The target is a tetratricopeptide repeat-containing protein from Streptomyces.

Target sequence: MQLGRLDLAERTLRGALGQVALAEGQSFRRRGVVLANLAAIGVKRKDPEQVVAYGRQALHLAQESSSGYVVRRLQALRADFGGLAHDVRVAELDAEIDALSATHREG

Starting binder sequence: PSARTILRIMLRSFKLEGIAFKIIFGDDPEKIENFKKAVVKALKDLIEELKKAVKKKMGDTKEAKELIKDMKEEAKEFAKNLNKELDQ

Every structure and binding outcome here is a prediction drawn from a modeled interface, not a measurement.

## Variant 1: position 9

The binder bearing I to R at position 9 is predicted to engage the target about as tightly as the starting design does. I9, on the binder's first helix, lies against target Q19 and L22, and the arginine keeps only the L22 contact. Its long aliphatic stem may substitute adequately for the isoleucine. The starting design remains the current lead.

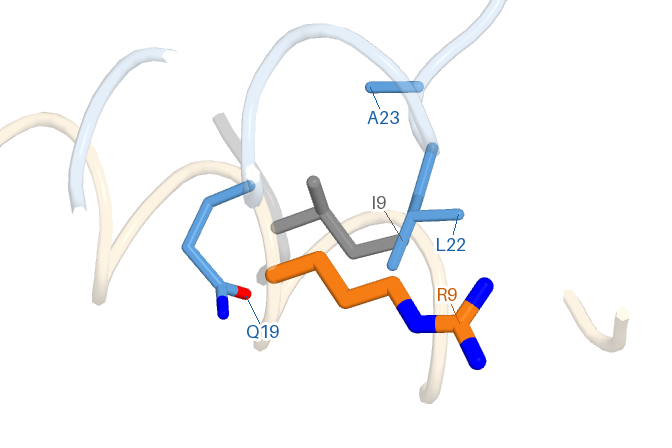
I to R at position 9, with the old side chain in gray, the new one in orange, and target Q19, L22 and A23 in blue. Throughout, dashed lines are the polar contacts of just the one model drawn; the text goes by what most predictions agree on, which may be fewer bonds.

## Variant 2: positions 21, 31 and 35

Assuming the binder acquires F to K at position 21, K to Y at position 31 and F to Q at position 35, the complex is expected to be less stable. In the current lead, binder F21 grazes target N37 and R73, binder K31 forms a salt bridge with target D80, and binder F35 has no consistent partner. The variant cannot be placed reliably. Losing the salt bridge or putting a positive charge near target R73 could each hurt, but the effects cannot be separated. None is kept.

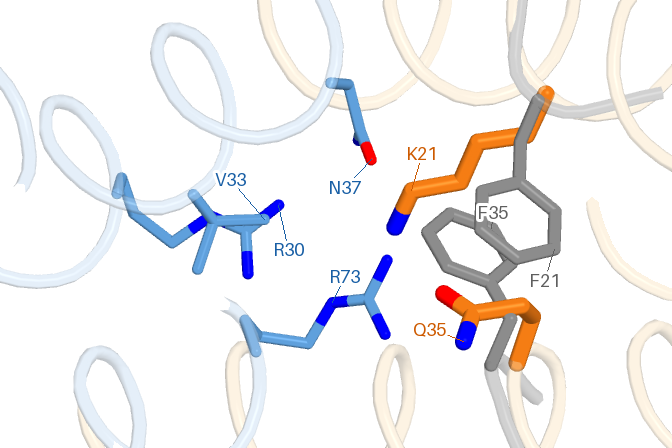
F to K at position 21 and F to Q at position 35, with target R30, V33, N37 and R73.

## Variant 3: positions 17, 20 and 23

For the binder carrying E to W at position 17, A to H at position 20 and I to V at position 23, the predicted association is strongly disfavored relative to the current lead. All three share a face of helix 1. Binder E17 pairs with target R30, A20 nestles against target A9, T12 and L13, and I23 covers target R5, L8 and A9. No dependable bound structure emerges. A lost charge pair, crowding and thinner packing are all plausible causes, and the set is dropped.

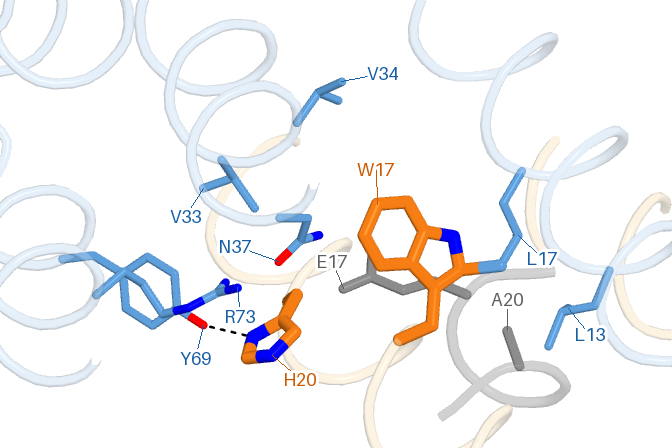
E to W at position 17 and A to H at position 20, near target L13, V33, V34, N37 and R73.

## Variant 4: position 13

With S to G at position 13, the binder is predicted to engage the target far less tightly than the current lead does. The serine only brushes target A16, Q19 and V20, so its contacts hardly explain the loss, and the variant's placement is uncertain. Glycine makes the backbone more flexible and may destabilize helix 1 in the middle of its binding face. The serine stays.

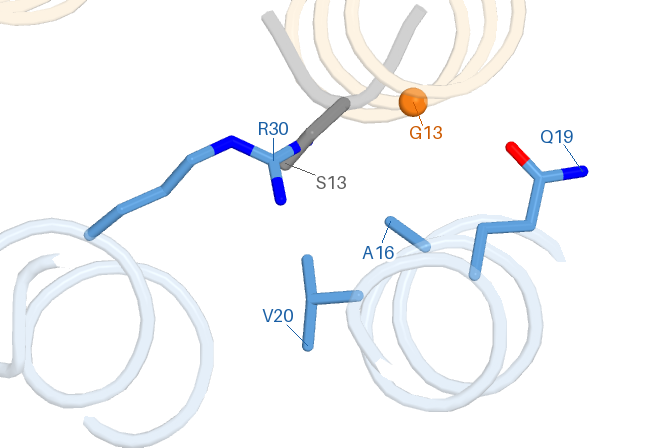
S to G at position 13, beside target A16, Q19, V20 and R30.

## Variant 5: positions 20, 21 and 46

If the binder takes on A to F at position 20, F to Q at position 21 and L to Q at position 46, the modeled complex is much less stable. Binder F21 makes only glancing contact with target N37 and R73, as binder L46 does with target Q26, whereas A20 sits directly on target A9, T12 and L13. A phenyl ring may not fit there, although three mutations and an unresolved binding mode leave that an inference. The current lead is unchanged.

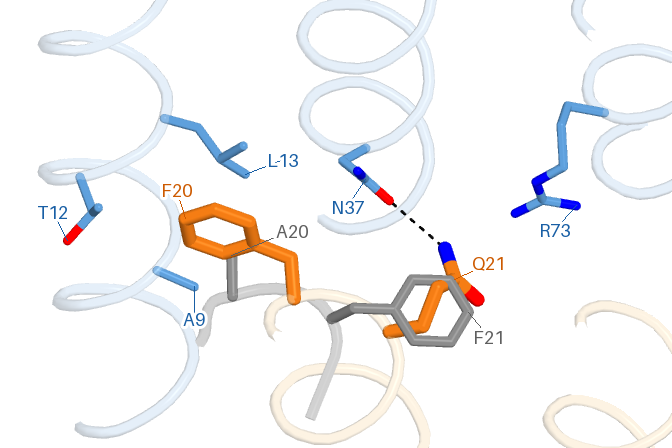
A to F at position 20 and F to Q at position 21, with target A9, T12, L13, N37 and R73.

## Variant 6: position 24

With I to W at position 24, the computed association is heavily disfavored relative to the current lead. Binder I24, late in helix 1, rests against target I41 and K44. The tryptophan variant finds no convincing position on the target. Its rigid indole is probably too large for a space that suits a compact aliphatic group, and isoleucine is retained.

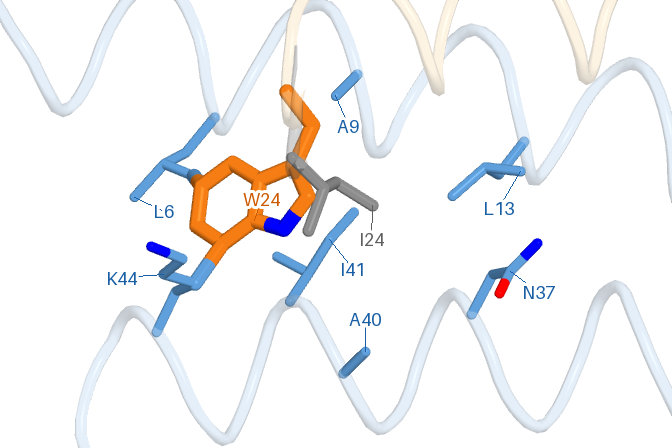
I to W at position 24, among target L6, A9, L13, N37, A40, I41 and K44.

## Variant 7: position 23

The binder bearing I to A at position 23 is expected to hold the target far less tightly than the current lead does. The isoleucine reaches from helix 1 to target R5, L8 and A9, while the alanine variant has no trustworthy bound geometry. Alanine is comfortable in a helix, so lost hydrophobic packing is a likelier cause than lost helicity. Binder I23 stays.

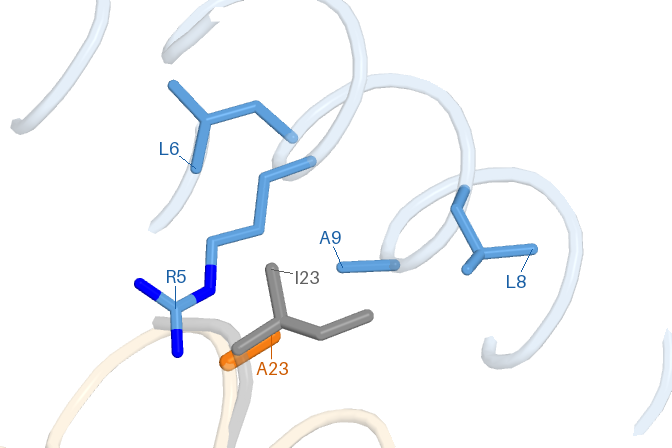
I to A at position 23, facing target R5, L6, L8 and A9.

## Variant 8: position 42

Assuming the binder acquires A to Q at position 42, the complex is predicted to be much more stable. The alanine, on helix 2, scarcely reaches target R30. Glutamine spans the gap, hydrogen bonding to R30 and lying against target Y69. Elsewhere, binder S13 gains a hydrogen bond to the same arginine, binder I6 meets target Q26, and binder K41 meets target Y69. The amide may help hold R30 where both binder helices can use it. This variant becomes the current lead.

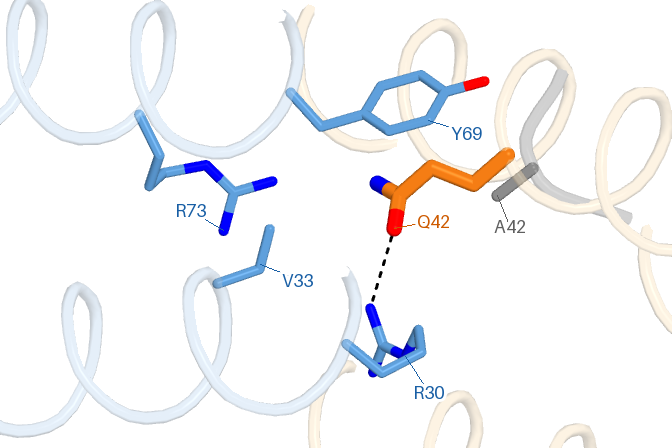
A to Q at position 42, with target R30, V33, Y69 and R73.

## Variant 9: position 38

For the binder carrying A to D at position 38, the predicted association is favored over the current lead. One turn from binder Q42, A38 only skims target R73. The aspartate forms a salt bridge with target R72, and binder S13 adds a backbone hydrogen bond with target R30. Placing a carboxylate beside two adjacent arginines is a likely source of the gain. D38 joins Q42 in the current lead.

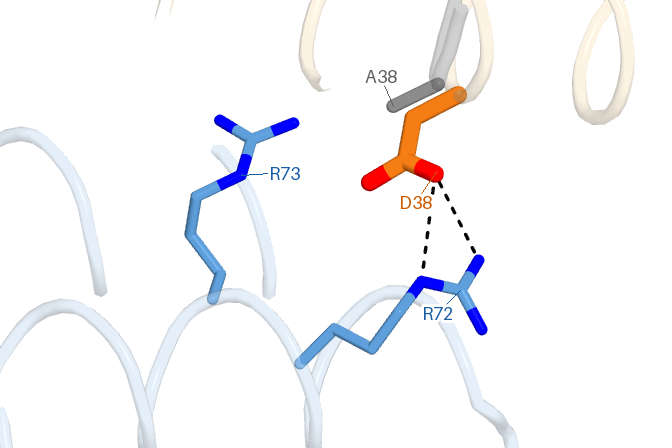
A to D at position 38, beside target R72 and R73.

## Variant 10: position 13

With S to W at position 13, the modeled binder engages the target far less tightly than the current lead does. Tryptophan spreads over target A16, Q19, V20, R30, R31 and V34 but gives up the serine's hydrogen bonds to R30. Although binder E17 and E49 gain contacts, binder I9, M10 and L16 lose theirs with target Q19, A23 and G15, respectively. The ring seems to wedge the helices apart. Taken with the glycine result, this suggests a need for a small side chain that does not loosen the helix. Serine is kept.

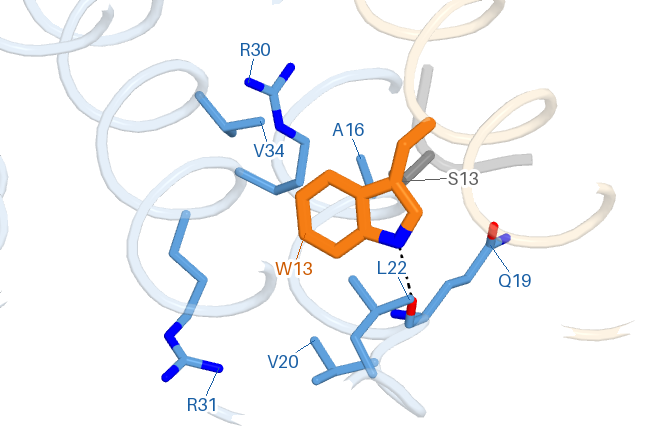
S to W at position 13, among target A16, Q19, V20, L22, R30, R31 and V34.

## Variant 11: position 21

If the binder acquires F to Y at position 21, the complex is expected to be about as stable as before. Both rings make only marginal contact with target N37 and R73, and the added hydroxyl finds no hydrogen bond across the interface. This helix 1 site appears to accept either aromatic, and the current lead keeps F21.

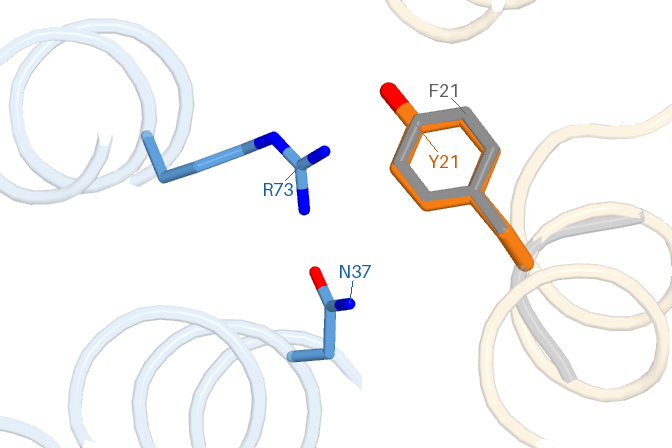
F to Y at position 21, near target N37 and R73.

## Variant 12: position 42

With Q to A at position 42, the computed association is disfavored relative to the current lead. Alanine still contacts target Y69 and makes a backbone hydrogen bond with it, and binder E17 and L46 pick up some packing. However, target R30 loses its hydrogen bonds with binder positions 42 and 13, and binder E17 loses its bond to target N37. The reversal supports the idea that glutamine organizes a wider polar network. Q42 stays.

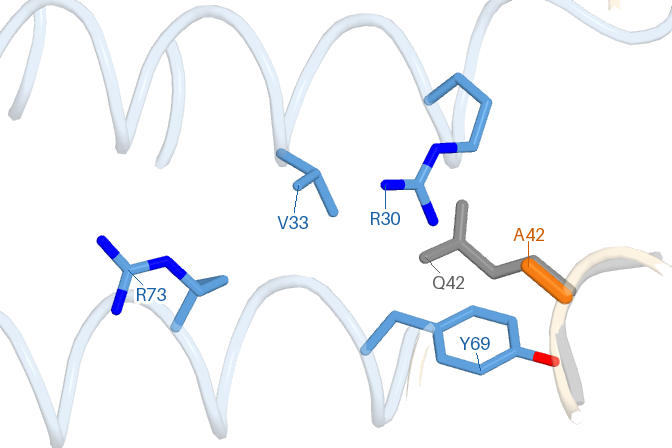
Q to A at position 42, with target R30, V33, Y69 and R73.

## Variant 13: positions 6, 9 and 41

The binder bearing I to N at position 6, I to Y at position 9 and K to M at position 41 is predicted to engage the target far more tightly than the current lead does. Where I6 touched target Q26, N6 lies against the target's loop residues A23 and E24 and hydrogen bonds to the E24 backbone. Y9 keeps target L22 and exchanges Q19 for A23. On helix 2, M41 preserves the lysine's packing and backbone hydrogen bond with target Y69. Binder M10 also trades target R30 for V20, and binder S13 settles against target A16.

A closer fit to the loop could explain the gain, as could removing a positive charge near an arginine-rich surface, but no single mutation can be credited. All three enter the current lead.

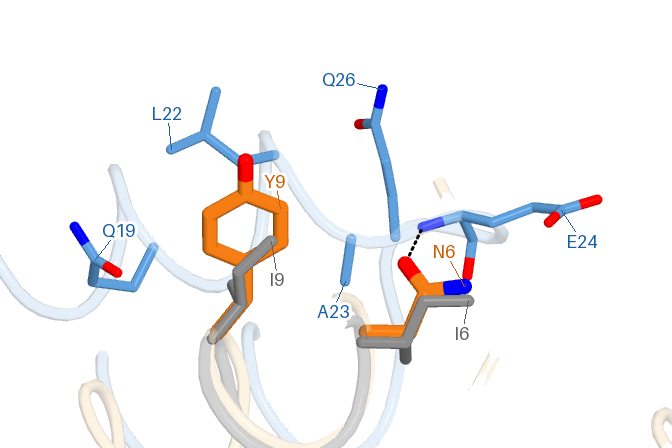
I to Y at position 9 and I to N at position 6, with target Q19, L22, A23, E24 and Q26.

## Variant 14: position 25

Assuming the binder acquires F to W at position 25, the modeled complex is about as stable as before. Tryptophan retains the contacts with target A40 and K44 and extends to D80. Binder M10 regains target R30, while binder I24 loses target A9. There seems to be more room here than at position 24, but filling it brings no net benefit, so F25 remains.

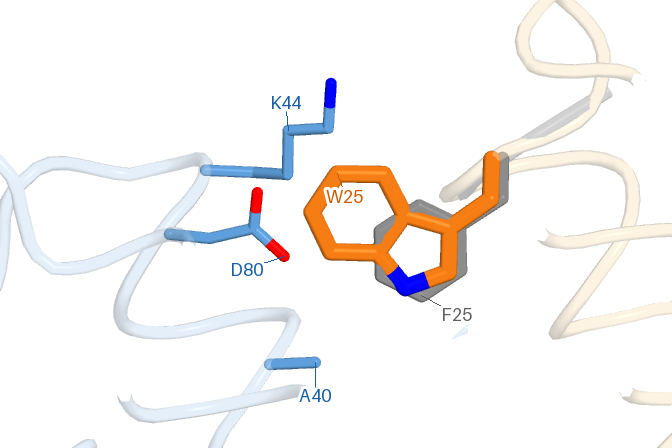
F to W at position 25, beside target A40, K44 and D80.

## Variant 15: position 10

For the binder carrying M to L at position 10, the predicted association is on par with the current lead. Both side chains reach from helix 1 to target A23, with methionine also touching target V20 and leucine target R30. Either medium-sized hydrophobic residue apparently serves, and methionine is retained.

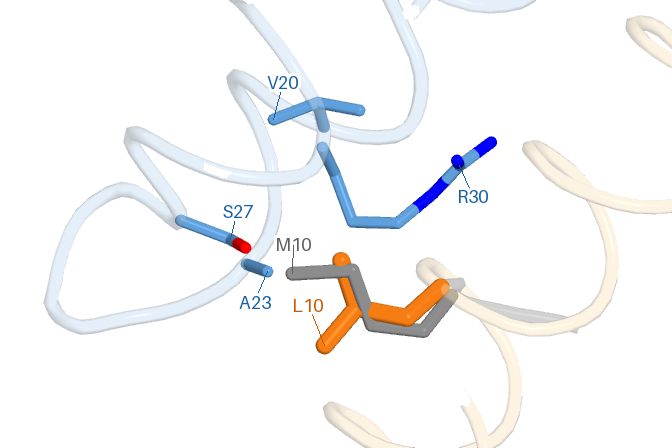
M to L at position 10, with target V20, A23, S27 and R30.

## Variant 16: position 16

With L to M at position 16, the binder is expected to engage the target about as tightly as the current lead does. Methionine covers the same helical patch of target T12, G15 and A16, although binder A20 loses contact with T12. These small target residues offer a shallow surface that probably discriminates little between the two side chains. L16 stays.

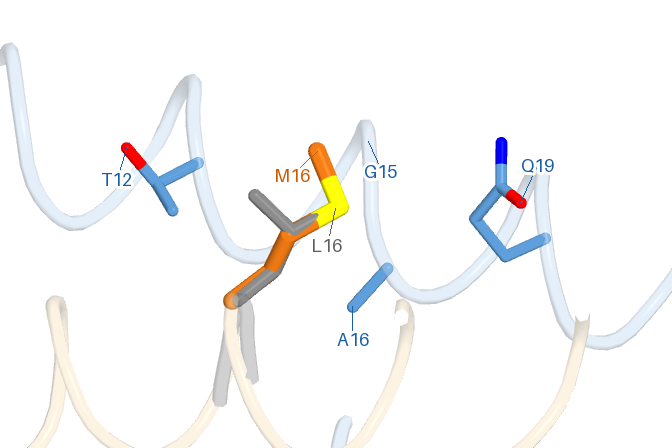
L to M at position 16, facing target T12, G15, A16 and Q19.

## Variant 17: positions 14, 20 and 41

If the binder takes on F to D at position 14, A to M at position 20 and M to F at position 41, the complex is predicted to be much less stable. In the current lead, F14 leans on target R30, A20 on target A9, T12 and L13, and M41 on target Y69. The new arrangement is too uncertain to interpret. Once again a larger residue at position 20 accompanies a large loss, which suggests crowding, though that change has not been made alone. The set is discarded.

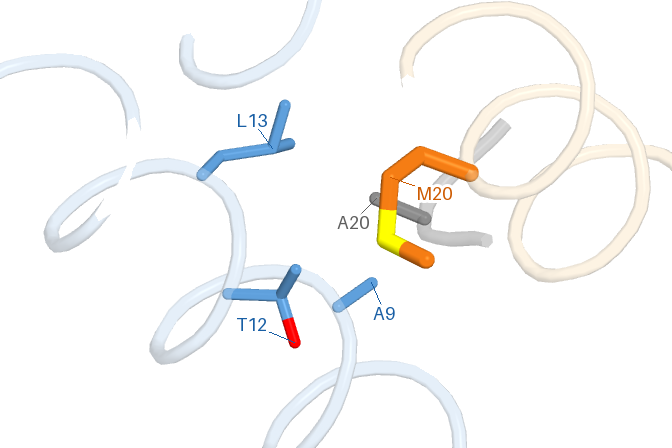
A to M at position 20, with target A9, T12 and L13.

## Variant 18: position 17

With E to H at position 17, the computed association is disfavored relative to the current lead. Binder E17 forms salt bridges with target R30 and R73 and a hydrogen bond with N37. Histidine hydrogen bonds to R30 and N37 and contacts target L13, V33 and V34, but makes neither salt bridge. Among other shifts, binder S13 loses its backbone bond with R30 and binder F35 loses contact with R73. Extra packing apparently cannot replace the negative charge, and glutamate stays.

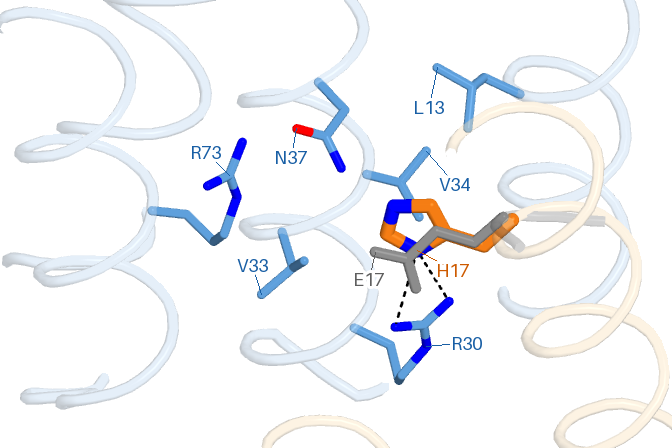
E to H at position 17, among target L13, R30, V33, V34, N37 and R73.

## Variant 19: positions 17, 42 and 57

The binder bearing E to L at position 17, Q to E at position 42 and K to N at position 57 is predicted to engage the target less tightly than the current lead does. L17 merely rests against target N37, without the glutamate's polar bonds. E42 forms a salt bridge with target R30 and still contacts Y69, while N57 loses the lysine's faint contact with target E24. Binder S13 and F14 both lose interactions with R30. The new charge pair seems insufficient to offset these losses, though the individual effects are unresolved. None is carried forward.

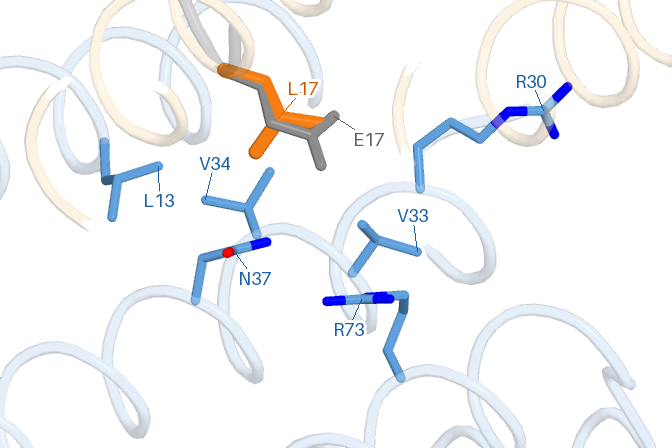
E to L at position 17, with target L13, R30, V33, V34, N37 and R73.

## What this target wants from a binder

The best design overall is variant 13, predicted to bind far more tightly than the start. It carries I to N at position 6, I to Y at position 9, A to D at position 38, K to M at position 41 and A to Q at position 42.

Final binder sequence: PSARTNLRYMLRSFKLEGIAFKIIFGDDPEKIENFKKDVVMQLKDLIEELKKAVKKKMGDTKEAKELIKDMKEEAKEFAKNLNKELDQ

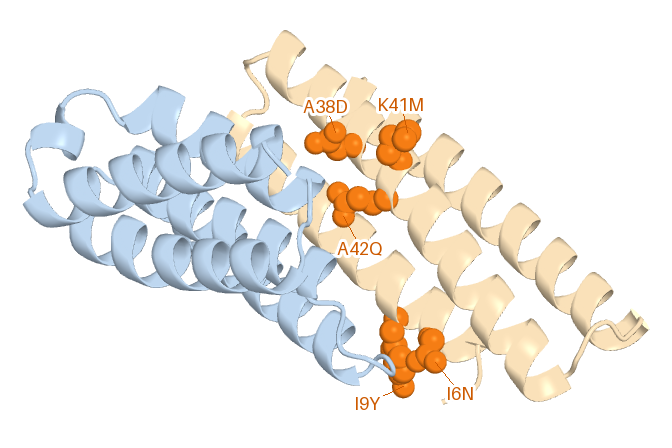
The whole final complex, with the target in pale blue, the binder in pale orange, and side chains that differ from the start as orange spheres.

The predictions favor a binder that meets the target's arginines with acidic and polar groups. That means glutamate at position 17 between target R30 and R73, aspartate at 38 for target R72, and a small serine at 13 with a longer glutamine at 42, both hydrogen bonding to R30.

Around that center, they favor closely fitted hydrophobic residues on helix 1: leucine or methionine at 10 and 16, isoleucine at 23 and 24, and probably nothing larger than alanine at 20. Binder N6 and Y9 by the target's loop and M41 against target Y69 are favored as a group. There is some latitude at positions 21 and 25, which accept tyrosine and tryptophan, respectively.

The predictions argue against glycine or tryptophan at 13, removing the charge at 17, trimming 23 or 42 to alanine, and tryptophan at 24. Touching more of the target is not enough in these models, particularly when it costs the polar bonds around target R30.